Researcher: The target is a STAS domain-containing protein from Streptomyces: MSSFRGGGCSLRVVGKVGHRTTDAFADVLETALAWPGDIQVDMQALEFIDLSGVRALARAAARLEDDRRLHVVELAPLLCQVISMVGFDEPSALVVTAQEVPA

The starting design is a 72-residue minibinder: MVKLKIELRAKSKDKEKAKKIKELIIDKFFEINEKIEIDEETKDYLELYLRYEFYFDGELYAEKELEIPEKN

How does it sit?

Modeller: Its first strand pairs, backbone to backbone, with the target's stretch from Gly8 to Lys16. Its first helix and second strand cover the target's helix around Val28 and the following Trp35, while its second helix meets the target's Arg20. All structures and outcomes here are computer predictions, not measurements.

Researcher: What does I32V+Y45W do?

Modeller: It is predicted to be harmful. The binder's helical Ile32 and Tyr45 lie against the target's Asp27 and Arg20, respectively. Shrinking one and enlarging the other may spoil the fit, but the mutant has no reliable placement to inspect.

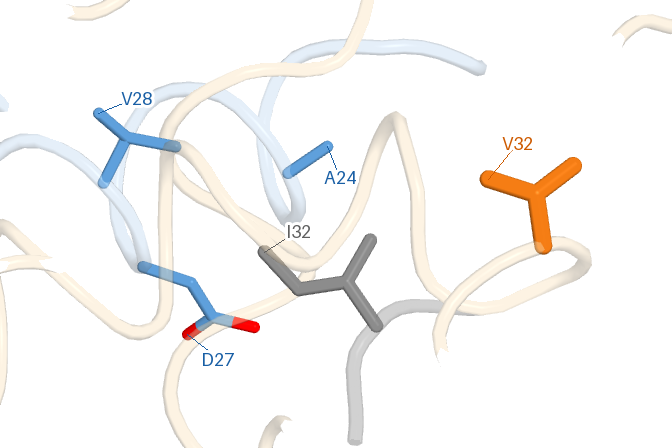
I32V overlaid on the earlier pose, with the old side chain gray, the new one orange, and the target's Ala24, Asp27 and Val28 blue. Dashes in these pictures mark polar contacts in a single prediction; some don't hold up in repeat predictions, and the text doesn't count them.

Researcher: And V2D+L8Q, in the first strand?

Modeller: The modelled interface improves, making this the parent sequence. Binder position 2 trades contact with the target's Thr21 for a salt bridge to its Lys16. Gln8 keeps leucine's contacts with the target's Cys9 and Leu11, and its amide adds a hydrogen bond to Thr31. Either new polar interaction could explain the gain.

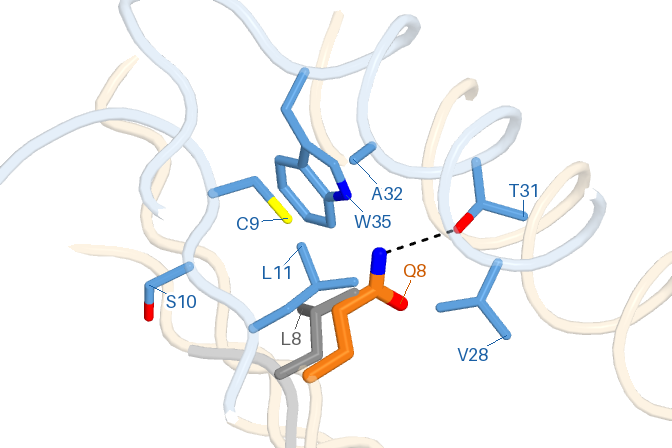
L8Q among the target's Cys9, Leu11, Thr31 and Trp35.

Researcher: How about L4A+L24I?

Modeller: The modelled interface deteriorates sharply, with no dependable pose. The parent's Leu4, on the first strand, touches the target's Lys16, Val17 and Thr21, while helical Leu24 has no lasting target contact. Alanine probably leaves a gap.

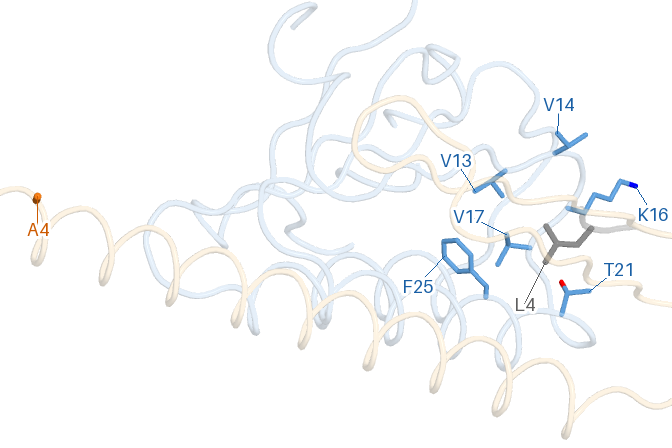
L4A overlaid on the earlier pose near the target's Lys16, Val17 and Thr21.

Researcher: What happens with E7A+K35N?

Modeller: It is predicted to be very harmful, and docking becomes uncertain. In the parent, strand residue Glu7 forms a salt bridge with the target's Arg12, and helical Lys35 does so with its Asp27. Neutral replacements cannot supply those charge pairs, a likely cost.

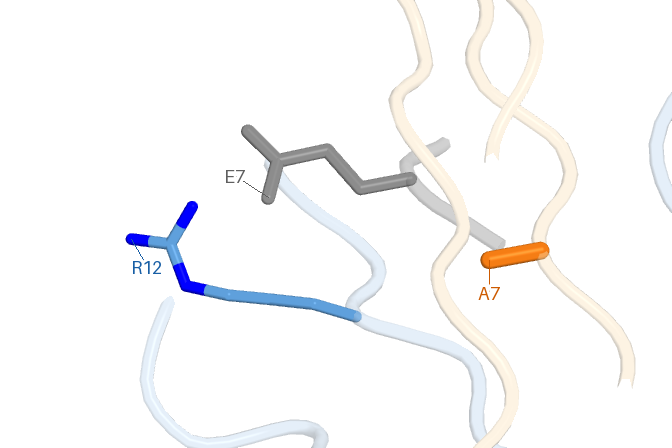
E7A overlaid on the earlier pose beside the target's Arg12.

Researcher: And K17F+Y45H, in the helices?

Modeller: The modelled interface improves greatly, and both mutations join the parent sequence. Neither lysine nor phenylalanine at binder position 17 holds a steady contact here, and His45 meets the target's Arg20 as tyrosine did. The binder's Asp2 switches its salt bridge from the target's Lys16 to Arg20, and its Leu50 gains contact with the target's Val28. These shifts don't clearly explain so large a gain.

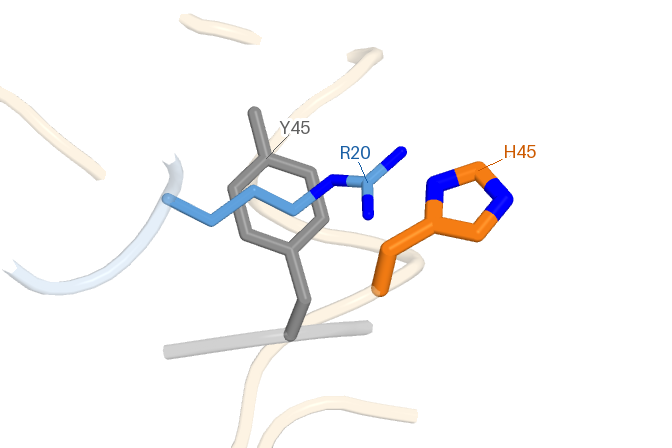
Y45H beside the target's Arg20, with the old binder overlaid on the new pose.

Researcher: What about E7D+L50H?

Modeller: The prediction is that it is very harmful, leaving no trustworthy pose. The parent's Glu7 pairs with the target's Arg12 through its backbone, and second-strand Leu50 covers the target's Val28. Aspartate generally suits strands less well, and polar histidine may be a poor partner for valine.

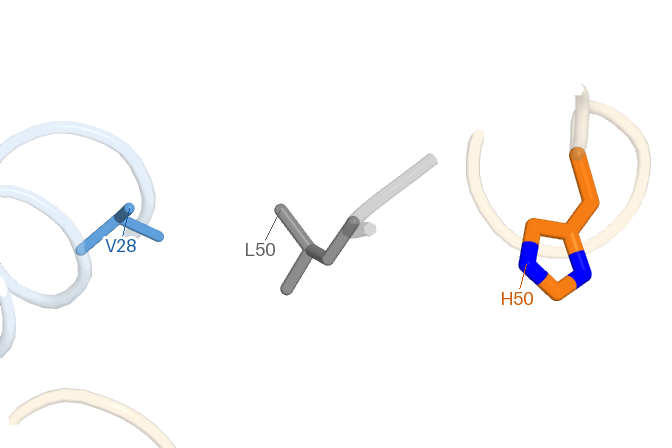
L50H overlaid on the earlier pose beside the target's Val28.

Researcher: How does K11Y+I25N fare?

Modeller: The modelled interface deteriorates. Near the end of the binder's first strand, Tyr11 keeps the backbone bond to the target's Gly8 but touches Gly7 instead of Phe4. Helical Asn25 loses isoleucine's contacts with the target's Thr31 and Trp35, and the binder's Ile21 also leaves Trp35. Lost nonpolar cover is a plausible cause.

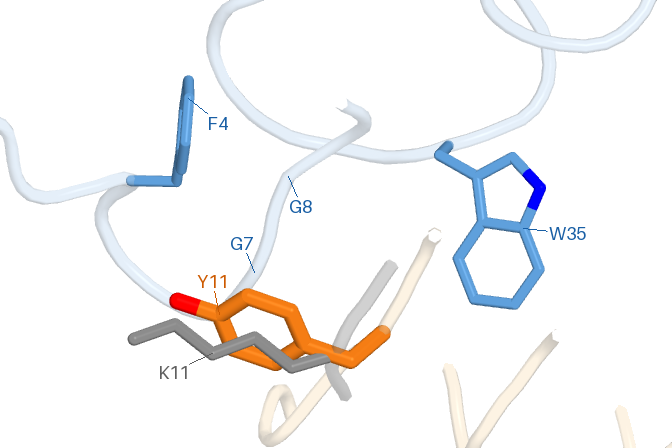
K11Y near the target's Phe4, Gly7 and Gly8.

Researcher: And Q8I+K35H?

Modeller: It is predicted to be strongly harmful. The parent's Gln8 hydrogen-bonds to the target's Thr31 and Trp35; isoleucine's side chain cannot, and only grazes its neighbours. The binder's His35, probably mostly neutral, loses the salt bridge to the target's Asp27. Either loss could matter.

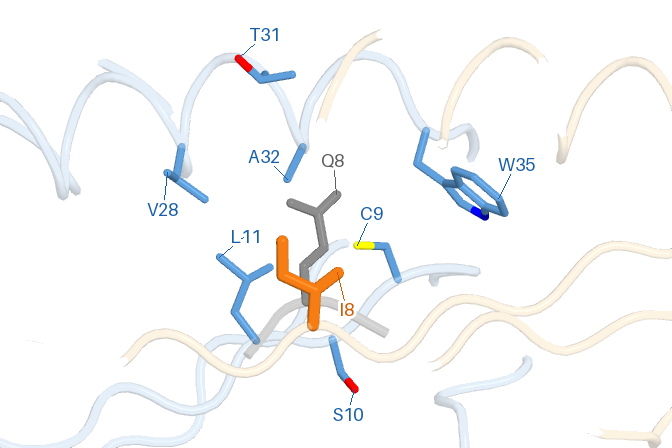
Q8I among the target's Cys9, Leu11, Thr31 and Trp35.

Researcher: What does I6L+I21V do?

Modeller: The modelled interface deteriorates badly, and the binder's position is unresolved. The parent's strand residue Ile6 nestles among the target's Leu11, Phe25 and Val28, and helical Ile21 meets its Ala34 and Trp35. Both replacements stay hydrophobic, suggesting that branching or length matters at one site or both.

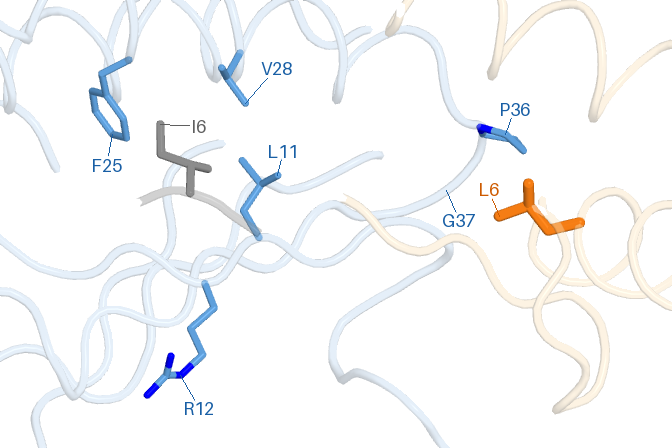
I6L overlaid on the earlier pose near the target's Leu11, Phe25 and Val28.

Researcher: How about I26N+F54I?

Modeller: It is predicted to be very helpful and becomes the parent sequence. Binder position 26, in the first helix, has no stable target contact before or after. Second-strand Ile54 meets the target's Trp35 as phenylalanine did, and the binder's Leu24 now reaches the target's Thr31. The smaller side chain might let the helix settle, but neither mutation is isolated.

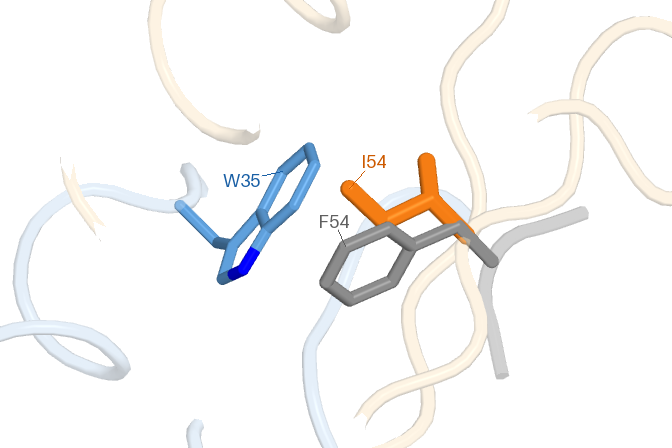
F54I beside the target's Trp35.

Researcher: And K11S+I32K?

Modeller: The modelled interface deteriorates markedly, and the pose moves. The parent's Lys11 only brushes the target's Gly6 to Gly8, and its Ile32 rests against the target's Asp27. Neither replacement keeps a steady contact, even though lysine could complement that aspartate. The salt bridge from the binder's Lys28 to the target's Glu30 also disappears.

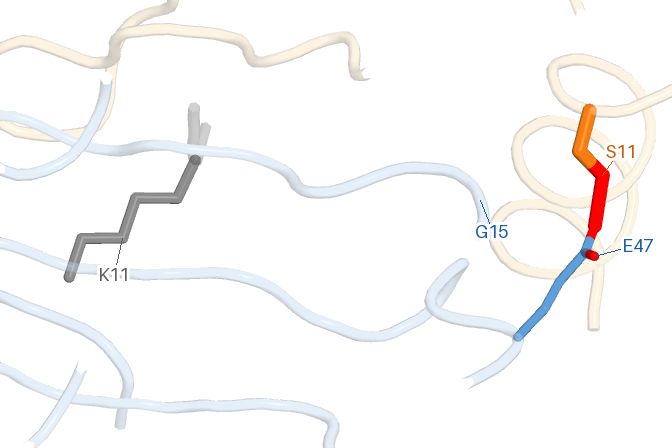
K11S near the target's Gly15 and Glu47, with the old binder overlaid on the new pose.

Researcher: What about A18E+L48Q?

Modeller: This mutant is predicted to be very harmful and has no convincing placement. The parent's helical Ala18 skims the target's Trp35, and second-strand Leu48 covers its Ala24. Charged or polar groups probably suit these nonpolar surfaces poorly.

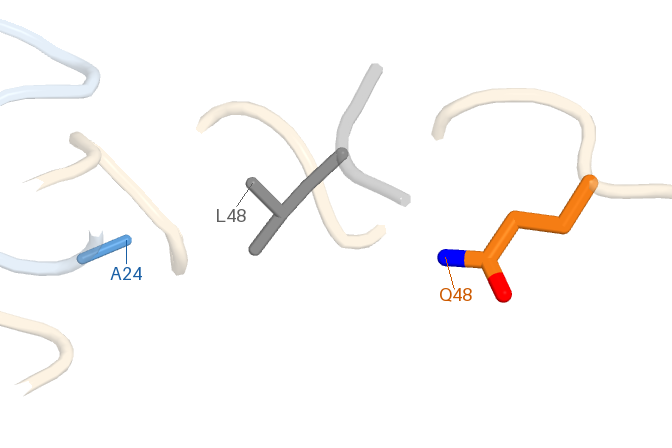
L48Q overlaid on the earlier pose beside the target's Ala24.

Researcher: And L4A+K28E?

Modeller: The modelled interface deteriorates severely, without a reliable pose. The parent's Leu4 touches the target's Thr21, while helical Lys28 lies along its Asp27 and Thr31 and pairs with Glu30. Glutamate would likely repel those acids, though L4A also appears in an earlier harmful pair.

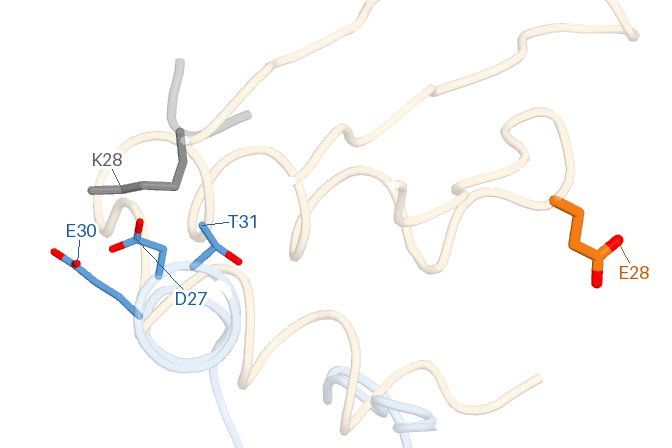
K28E overlaid on the earlier pose near the target's Asp27, Glu30 and Thr31.

Researcher: What happens with I6E+R9K?

Modeller: It is predicted to be highly harmful, with docking left uncertain. The parent's Arg9 binds the target's Ser10 through backbone atoms, which lysine retains. The likelier problem is replacing Ile6 with a charge amid the target's hydrophobic Leu11, Val13, Phe25 and Val28.

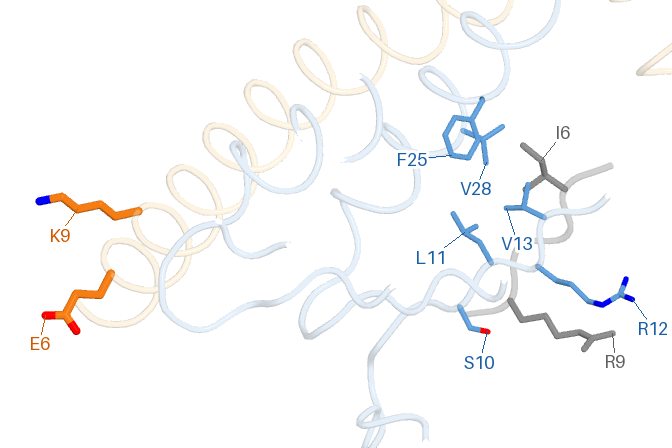
I6E and R9K overlaid on the earlier pose near the target's Ser10, Leu11, Val13, Phe25 and Val28.

Researcher: How does K11E+L50Y fare?

Modeller: The modelled interface deteriorates greatly. The binder's Glu11 gains backbone hydrogen bonds to the target's Gly8 and Trp35, and Tyr50 still touches its Val28. However, the binder's Ile6 loses the target's Leu11 and Val13, and its Gln8 loses the bond to Trp35. Bulky tyrosine may wedge the surfaces apart.

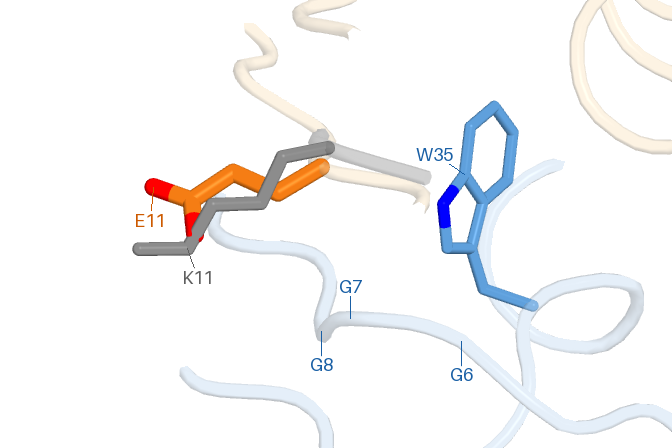
K11E near the target's Gly6, Gly7, Gly8 and Trp35.

Researcher: And K11D+A18L?

Modeller: It is predicted to be harmless, with no clear gain, so the parent sequence stays. The binder's Asp11 only grazes the target's Ser3 and Trp35, while Leu18 meets Trp35 more fully than alanine did. Both changes may be tolerated, or their effects may cancel.

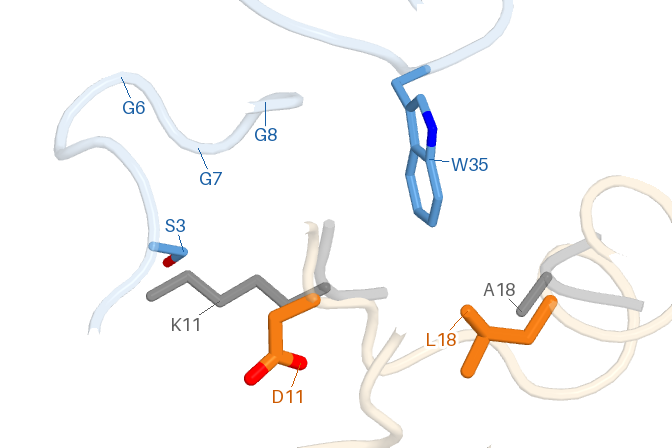
K11D and A18L near the target's Ser3, Gly6 to Gly8, and Trp35.

Researcher: Which design is best overall?

Modeller: The one carrying V2D+L8Q+K17F+Y45H+I26N+F54I, whose modelled interface is confident and much improved over the start: MDKLKIEQRAKSKDKEFAKKIKELINDKFFEINEKIEIDEETKDHLELYLRYEIYFDGELYAEKELEIPEKN

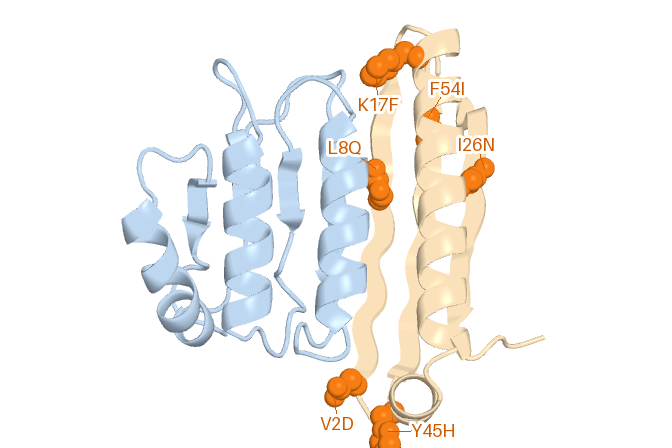
The final complex, with the target pale blue, the binder pale orange, and side chains that differ from the start as orange spheres.

Researcher: What does this target want from a binder?

Modeller: Mutations come in pairs, so individual preferences are inferences. The predictions favor a strand whose positions 3, 5, 7 and 9 pair with the target's backbone. They favor aliphatic side chains at binder positions 4, 6, 48 and 50, facing the target's Thr21, its Leu11 and Phe25 patch, Ala24 and Val28, respectively. The binder's Phe17, Ile21 and Ile54 surround the target's Trp35 in the final model, while Ile25 covers its Thr31 and Gln8 hydrogen-bonds to both.

Around that core, they favor the binder's Asp2, Glu41 and His45 by the target's Arg20, and its Lys28 and Lys35 opposite the target's Glu30 and Asp27. They disfavor shrinking the binder's Leu4, altering its Ile6 or Glu7, putting rings at position 50, placing polar groups against nonpolar patches, and removing or reversing those lysines' charges.